Designing an antibody Fv against an integron gene cassette protein

The surface this antibody covers runs from the end of a helix, through a short loop, and across several strands, taking in the target's C-terminus as well. The target is a bacterial integron gene cassette protein, and the patch mixes hydrophobic side chains with charged ones and accessible backbone. All structures and outcomes here are computed rather than measured, so the predicted effects on binding may be mistaken.

Target sequence: MSEYKFTQYFENDVLLKRPYLKKEWCIRVIQNPLKCEPQENNRFRFWGIIPEFDNKILRVITLENKTTIHNAFPDRRFKL

Starting design: VH: EVQLVESGGGLVQPGGSLRLSCAASGFTLSKYFIHWVRQAPGKGLEWVARINTGFGITNYADSVKGRFTISADTSKNTAYLQMNSLRAEDTAVYYCARALSESLPGILGYWGQGTLVTVSS VL: DIQMTQSPSSLSASVGDRVTITCRASQDIRELLAWYQQKPGKAPKLLIYSADTLQSGVPSRFSGSGSGTDFTLTISSLQPEDFATYYCQQAVFTPATFGQGTKVEIK

The predicted pose of the binder on its target:
């Protein structure tokens, strides 16, 4: 089982600006994505539905290792 | 040109083990989610497990967790399902399937023809 | 786990008939539903994904609709080669779950 970590940016900026986020949601999305792909700067992005958050789609962004969470936010423009 | 060929099925006693192989061609296996889906005789489809080695993701159905292990050998472009502690209810045709696209893990775009596993005394 | 319930379990119809199969999810899956066709002795074949998008090479007589929890597969003019079992599948949550299947028999 992979060990998940969170960047200082996530801890000190993302969670401050989005206090409704749960770290467990981010891990769930990475482990069970409905969509995932690489993005710029050697990062990876994952999408998943969070039922307990009004069925919103959460985008989670990791560093290159895919287990260090850097950012997360509801993605209102998500399309398959 | 995308092809998946399963092998390794057969007759095994309860408590025994088998390893299934899914030989892939026409694509790079590590770029896609690869799934195992099984179908018991006369029954519907049951998802078993998936892997994407590029993303380091594996997931299992609760009915097989702790007994089955999905893996892949990228140098052979082949996925595997190691089945241990087999039970009669594991009797099924086992299909290997590839995700429709690199970024869509849950849609099963391409299927092999299956390999039969029979668990019987 | 999300339960997927298909209706009917089986049906008989004539060549040329319009056939409708429904699928209900136990919770909201938005439009993230796929339909598969399986003929006897063969592997399933993807027909439709994202509720209404036809897979390449699938005849235009097949169509899908729905969102949320209620979904429909329609065959506008049934052909002899459409004799098969049809499955819906939700593609949102792990574990992936399939409906129990609908067997379509040609009279």
């Amino acid at each position: 089982m992979s060990e998940y970590k969170f960047t200082q940016y996530f801890e000190n900026d993302v969670l401050l600006k989005r206090p409704y986020l749960k770290k467990e949601w981010c891990i769930r999305v990475i482990q069970n994505p409905l969509k995932c792909e690489p993005q710029e700067n050697n990062r990876f992005r994952f999408w998943g539905i969070i039922p307990e958050f009004d069925n919103k789609i959460l985008r989670v962004i990791t560093l290159e290792n895919k287990t260090t969470i850097h950012n997360a936010f509801p993605d209102r423009r998500f399309k398959l | 040109e995308v092809q998946l060929v399963e092998s390794g099925g057969g007759l095994v006693q309860p408590g025994g083990s088998l390893r299934l192989s899914c030989a892939a061609s026409g694509f790079t296996l590590s770029k896609y989610f690869i799934h195992w889906v099984r179908q018991a005789p006369g029954k519907g489809l049951e998802w078993v497990a998936r892997i994407n080695t590029g993303f380091g993701i594996t997931n299992y159905a609760d009915s097989v967790k702790g007994r089955f292990t999905i893996s892949a050998d990228t140098s052979k472009n082949t996925a595997y399902l190691q089945m241990n502690s087999l039970r009669a209810e594991d009797t099924a045709v086992y299909y290997c399937a590839r995700a429709l696209s690199e970024s869509l893990p849950g849609i099963l775009g391409y299927w092999g023809q299956g390999t039969l596993v029979t668990v019987s005394s | 786990d999300i339960q997927m319930t298909q209706s009917p379990s089986s049906l008989s119809a004539s060549v040329g008939d319009r056939v409708t199969i429904t699928c209900r999810a136990s919770q909201d899956i938005r439009e993230l539903l796929a339909w598969y066709q399986q003929k006897p002795g063969k592997a399933p074949k993807l027909l439709i994904y994202s509720a209404d998008t036809l897979q390449s090479g699938v005849p235009s007589r097949f169509s899908g609709s729905g969102s949320g929890t209620d979904f429909t597969l329609t065959i506008s003019s049934l052909q002899p080669e459409d004799f098969a079992t049809y499955y819906c599948q939700q593609a949102v949550f792990t574990p992936a779950t399939f409906g129990q299947g609908t067997k379509v028999e040609i009279k």

Numbering is sequential along each chain. Binder residues carry VH or VL, and residues without a prefix belong to the target.

At the start, VH F55 in CDR-H2 lies against C36, E37, F44, F46 and K66. VH F33 meets C36, VH N59 hydrogen-bonds to Q31 and N32, and CDR-H3 covers L34, K35 and L80. VL L32 rests on L34 and L80, while VL R30, VL V92 and VL F93 gather around I49. Each round tests substitutions on the working design, the best one so far.

Round 1 combines VH E102F, VL L32Y and VL V92I, a set predicted to underperform the starting design. In CDR-H3, the glutamate only grazes C36, whereas the phenylalanine leans on E37. The CDR-L1 tyrosine keeps L34 and L80 and adds F78, and the CDR-L3 isoleucine adds L34 to I49. More contact evidently need not mean a better fit, though no single substitution can be blamed. The set is dropped.

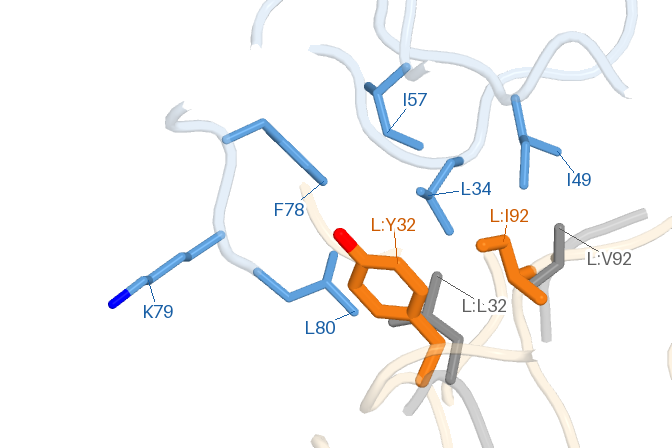
VL L32Y and VL V92I near target L34, I49, F78 and L80, with old side chains in gray, new ones in orange and target residues in blue. Throughout, dashed lines are the polar contacts of just the one model drawn; some don't hold up in repeat predictions, and the text doesn't count them.

Round 2 tries VH F33W in CDR-H1, which leaves the modelled complex about as stable as before. The larger ring keeps C36 and reaches P33, but the backbone hydrogen bond from VH G54 to K66 disappears. The gain and loss may offset each other. The phenylalanine stays.

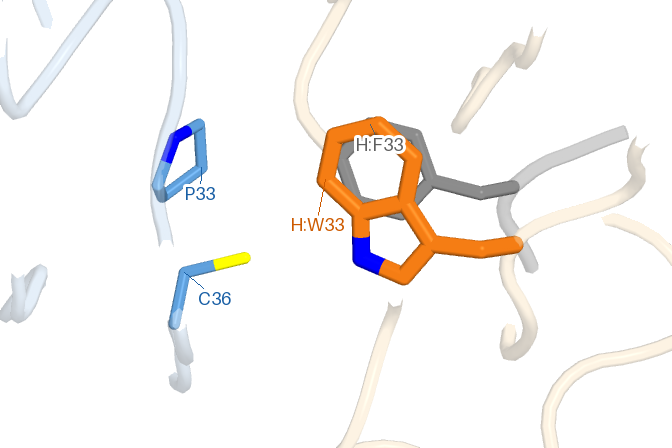
VH F33W beside target P33 and C36.

For round 3's VH L100I variant, we would expect stronger binding than the working design's. Neither side chain at this CDR-H3 position touches the target steadily, and VL T94 even loses its packing against N32, so the contacts do not explain the gain. Isoleucine branches close to the backbone and might help set the loop's shape. VH L100I is carried forward.

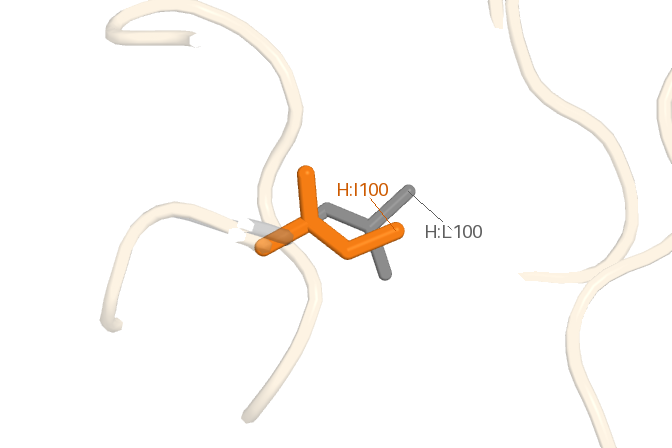
VH L100I, with no target residue close enough to draw.

Round 4 makes VH F55T, VH G56A and VL R30Y, which together probably lower the modelled affinity sharply. The CDR-H2 phenylalanine rests on C36, F44, F46 and K66, but threonine merely brushes Y4 and Q31. VH position 56 has no steady contact either way, and the CDR-L1 tyrosine exchanges I49 for F78 while keeping I57. The binder shifts on the target, losing contacts with P33, P51 and N32 and making new ones with Q31. Removing a ring from an aromatic patch is a plausible cause, but it is not tested separately. The set is discarded.

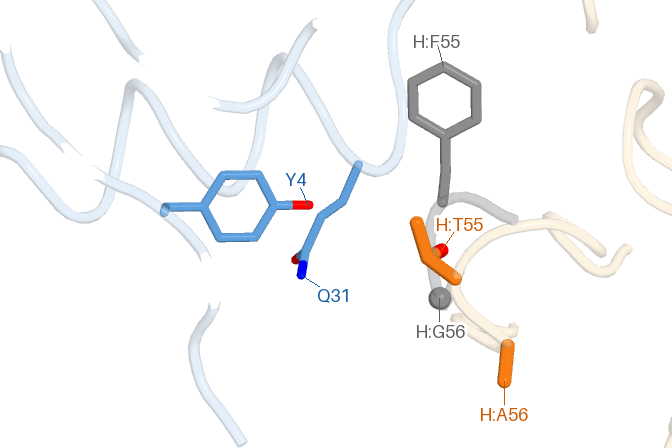
VH F55T and VH G56A near target Y4 and Q31, with the old binder laid onto the new pose.

Round 5 introduces VH S103E in CDR-H3, and the variant is predicted to fall far below the working design. Both residues form a backbone-to-backbone hydrogen bond with C36. Glutamate also lies against K35 and E37, which brings its negative charge close to that of E37. Repulsion likely outweighs any benefit from the neighboring lysine, and serine is retained.

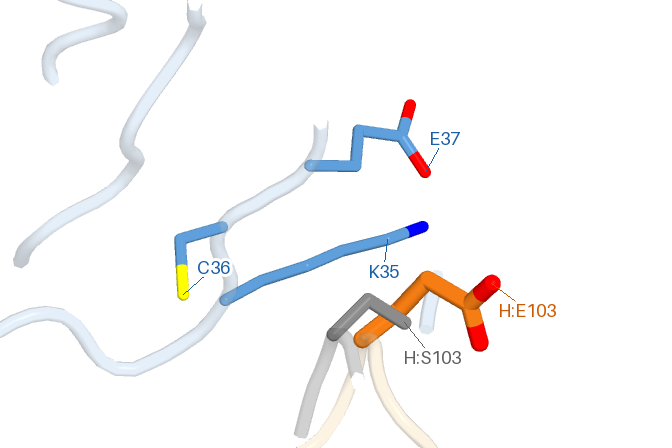
VH S103E beside target K35, C36 and E37.

Round 6 tests VH P105I, also in CDR-H3, with essentially no effect on the computed stability of the complex. Isoleucine sits against P33 and L34 just as proline does, suggesting that the rigid ring is dispensable. The working design is unchanged.

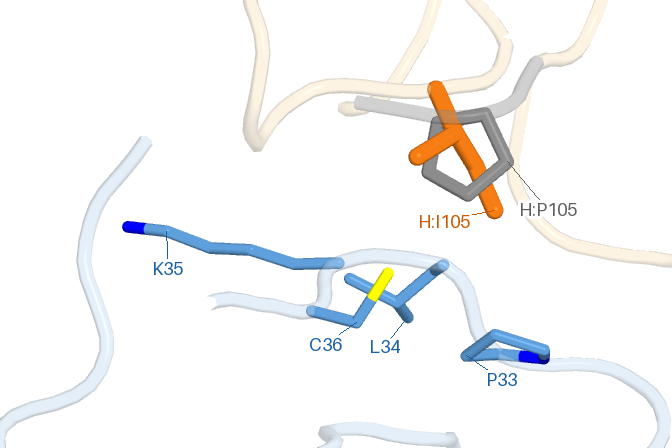
VH P105I alongside target P33, L34, K35 and C36.

With VL L32F, VL V92W and VL F93L in round 7, we would expect much weaker binding. The original CDR-L1 and CDR-L3 residues cover L34, L80, I49 and P51, but the variant cannot be placed on the target with confidence, so its contacts are unknown. The added rings may crowd this hydrophobic surface, or the loss of VL F93 may matter. None of these substitutions is kept.

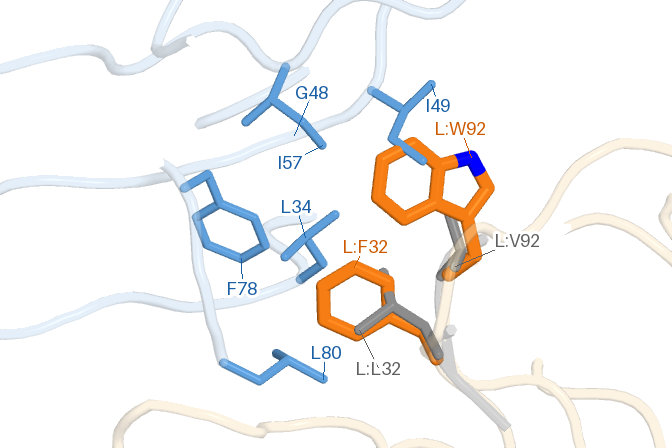
VL V92W and VL L32F near target L34, I49, I57, F78 and L80, with the variant laid onto the earlier design's pose.

Round 8 makes VL A91I in CDR-L3, which probably raises the modelled affinity. Alanine is just within reach of L34, and isoleucine lightly touches L80 too. It may fill spare room beside these leucines, although such faint contacts offer only a partial explanation. VL A91I joins the working design.

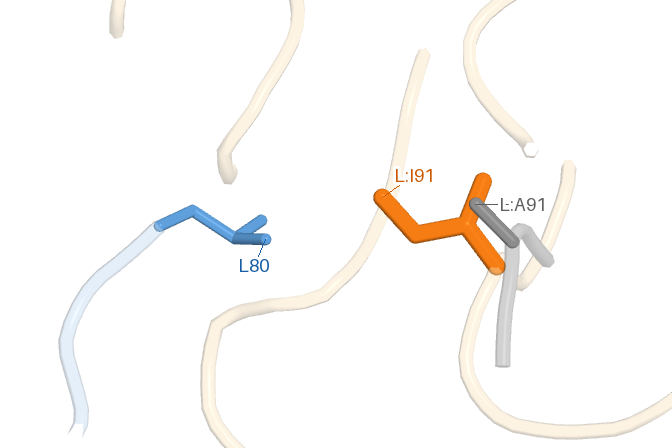
VL A91I near target L80.

Round 9 takes VL R30Y by itself, and it is predicted to match the working design. Tyrosine preserves arginine's contact with I57 and hydrogen-bonds to the backbone of N55. Elsewhere, CDR-H2 gains contacts with I30, Q31 and N32, while VH F33 and VH F55 leave C36 and VH G54 loses its bond to K66. This tolerance points toward the VH substitutions as the trouble in round 4. Arginine stays.

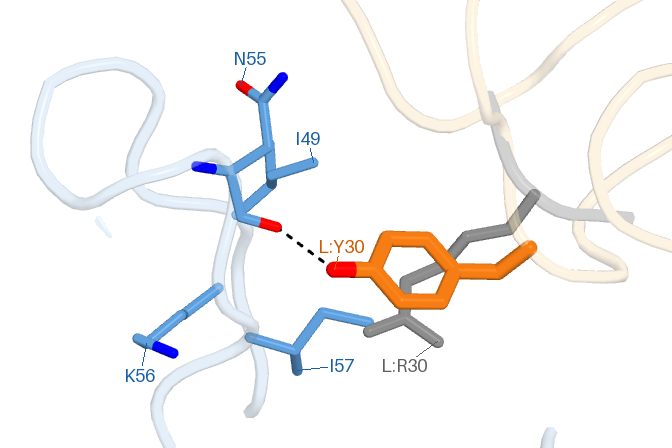
VL R30Y beside target I49, N55, K56 and I57.

In round 10, VH S103V leaves the computed complex roughly as stable as it was. Valine preserves the backbone bond with C36 and adds packing against C36 and E37. That an uncharged side chain can sit beside E37 supports charge as the explanation for round 5. The substitution is not adopted.

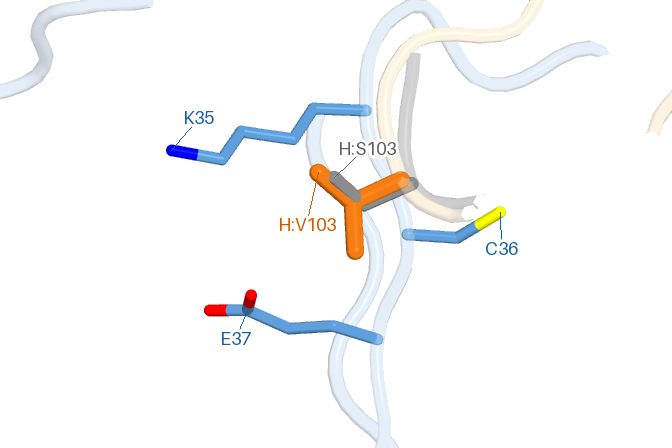
VH S103V beside target K35, C36 and E37.

For the VH E102L variant of round 11, we would expect far weaker binding. Glutamate and leucine both make only glancing contact with C36, so the contacts leave this unexplained. Glutamate may support the CDR-H3 conformation or favor a solvent-exposed position, which would also fit round 1. It is retained.

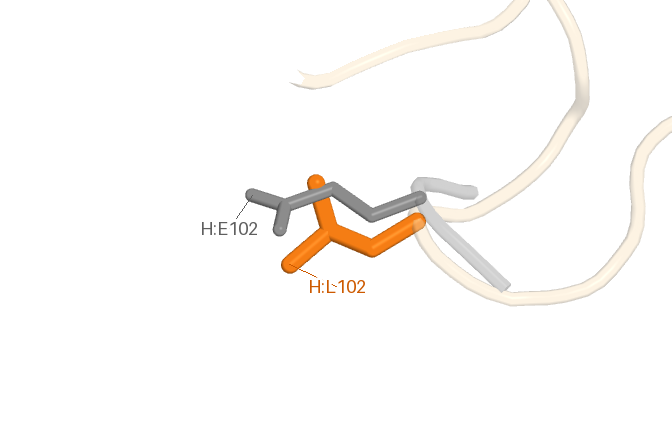
VH E102L, with no target residue near enough to be shown.

Round 12 brings together VH R50L, VH I57M and VH L104Y, which probably leave the predicted affinity about the same. In CDR-H2, leucine gives up arginine's faint contacts with Q31, N32 and P33, while methionine keeps P33 and reaches F46. The CDR-H3 tyrosine adds L80 to K35. New hydrogen bonds form to E37 and N55, but those from VH G54 and VH N59 vanish. The changes may cancel, and the set is left behind.

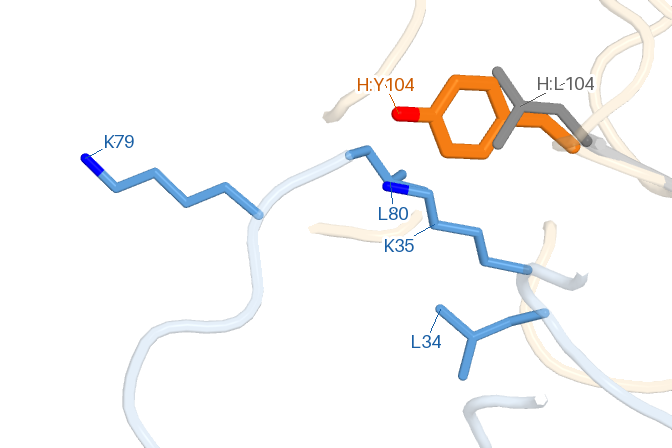
VH L104Y among target L34, K35, K79 and L80.

Round 13 tests VH L104Q, which is predicted to underperform the working design. Leucine lies along K35, whereas glutamine meets L80 and hydrogen-bonds to its backbone. Lysine's long hydrocarbon stem is a useful packing surface, and a bond to the chain's end may be poor compensation for leaving it. The tyrosine of round 12 keeps that contact. Leucine stays.

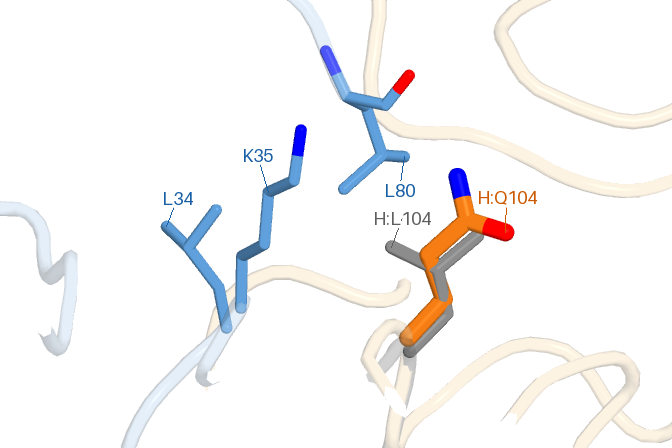
VH L104Q near target L34, K35 and L80.

In round 14, VH F33Q destabilizes the modelled complex. The phenylalanine rests on C36, but glutamine only skims N32. CDR-H2 gains contacts with I30, Q31 and N32, yet VH F55 loses C36 and F44, and the VH G54 bond to K66 goes. Since tryptophan is tolerated here, an aromatic ring may help organize this part of the interface. Glutamine is rejected.

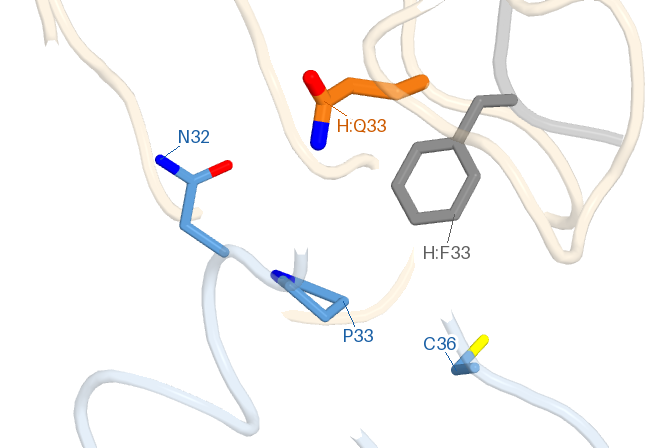
VH F33Q near target N32, P33 and C36.

For round 15's VL V92L variant, we would expect stronger binding. Leucine contacts L34 and I49, as valine now does, and VL F93 gains contact with N55. However, VH F33 slips off C36, and the bonds from VH G54 to K66 and from VH N59 to N32 are lost. Leucine may fit its hydrophobic neighbors better, but the contacts do not settle the matter. VL V92L is carried forward.

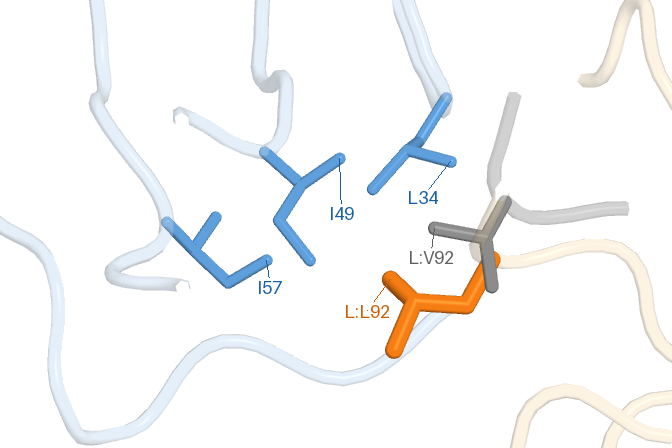
VL V92L beside target L34, I49 and I57.

Round 16 makes VH T53P in CDR-H2, which probably does not alter the computed affinity. Neither residue contacts the target steadily. VH F55 picks up Y4 and VH P105 loses L34, with no apparent net effect, so threonine remains.

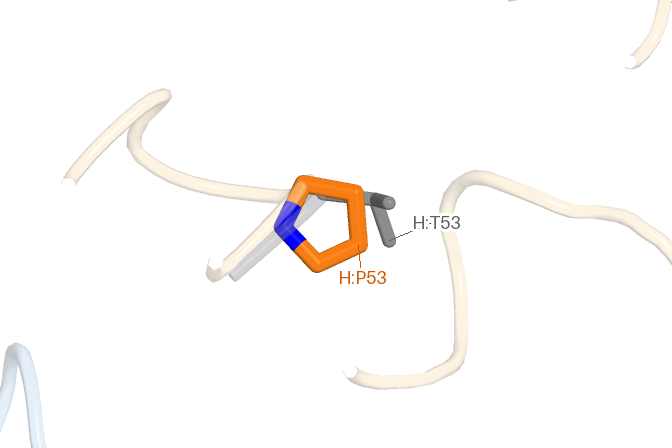
VH T53P, with no target residue within drawing range.

Round 17 combines VH F33W, VH P105S and VL L92A, a set predicted to outperform the working design. The phenylalanine by now only brushes Q31 and P33, whereas tryptophan sits against P33 and C36. Serine keeps proline's packing on L34 and hydrogen-bonds to the backbone of P33 and L34. Unlike proline, it also has a backbone NH, and its backbone now pairs with that of L34. Alanine largely withdraws from L34 and I49, VL F93 leaves N55, and VH N59 regains its bond to N32. The new polar contacts are an appealing explanation, but credit belongs to the whole set, which is kept.

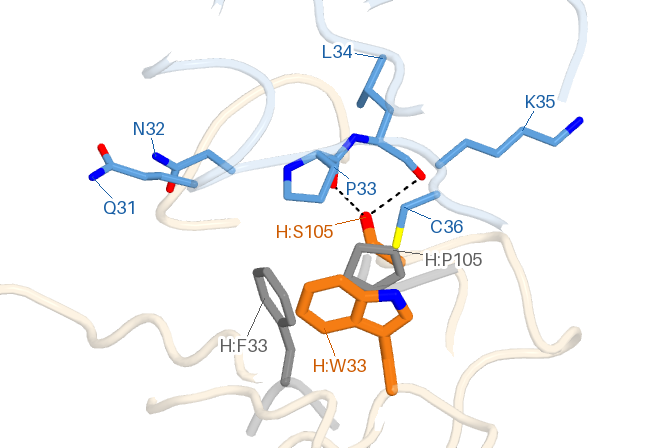
VH P105S and VH F33W along the target stretch from Q31 to C36.

This design is the best overall. It differs from the start by VH F33W, VH L100I, VH P105S, VL A91I and VL V92A, has a confidently modelled interface, and is predicted to bind far better.

Final design: VH: EVQLVESGGGLVQPGGSLRLSCAASGFTLSKYWIHWVRQAPGKGLEWVARINTGFGITNYADSVKGRFTISADTSKNTAYLQMNSLRAEDTAVYYCARAISESLSGILGYWGQGTLVTVSS VL: DIQMTQSPSSLSASVGDRVTITCRASQDIRELLAWYQQKPGKAPKLLIYSADTLQSGVPSRFSGSGSGTDFTLTISSLQPEDFATYYCQQIAFTPATFGQGTKVEIK

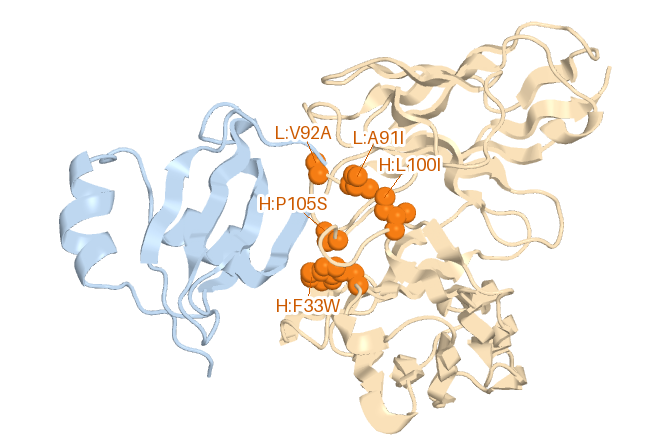
The whole final complex, with the target in pale blue, the binder in pale orange and side chains that differ from the start as orange spheres.

The predictions favor a binder that follows the target from Q31 to E37 and covers the hydrophobic surfaces on either side. That means an aromatic residue at VH 33 beside P33 and C36, and phenylalanine at VH 55 against F44 and F46. CDR-H3 does well with small, uncharged residues at VH 103 and VH 105 that can bond to the target's backbone, and a hydrophobic one at VH 104 along K35. Isoleucine is favored at VH 100 and VL 91 despite little or no direct contact. VL L32 and VL F93 cover L34, L80, I49 and P51, while VH N59, VL T94 and VL D28 supply hydrogen bonds to Q31, N32 and N55.

The same predictions argue against a negative charge at VH 103 beside E37, glutamine at VH 33 or VH 104, and a hydrophobic replacement for VH E102. More tentatively, they discourage shrinking VH F55 or placing bulky rings at VL 32 and VL 92 together.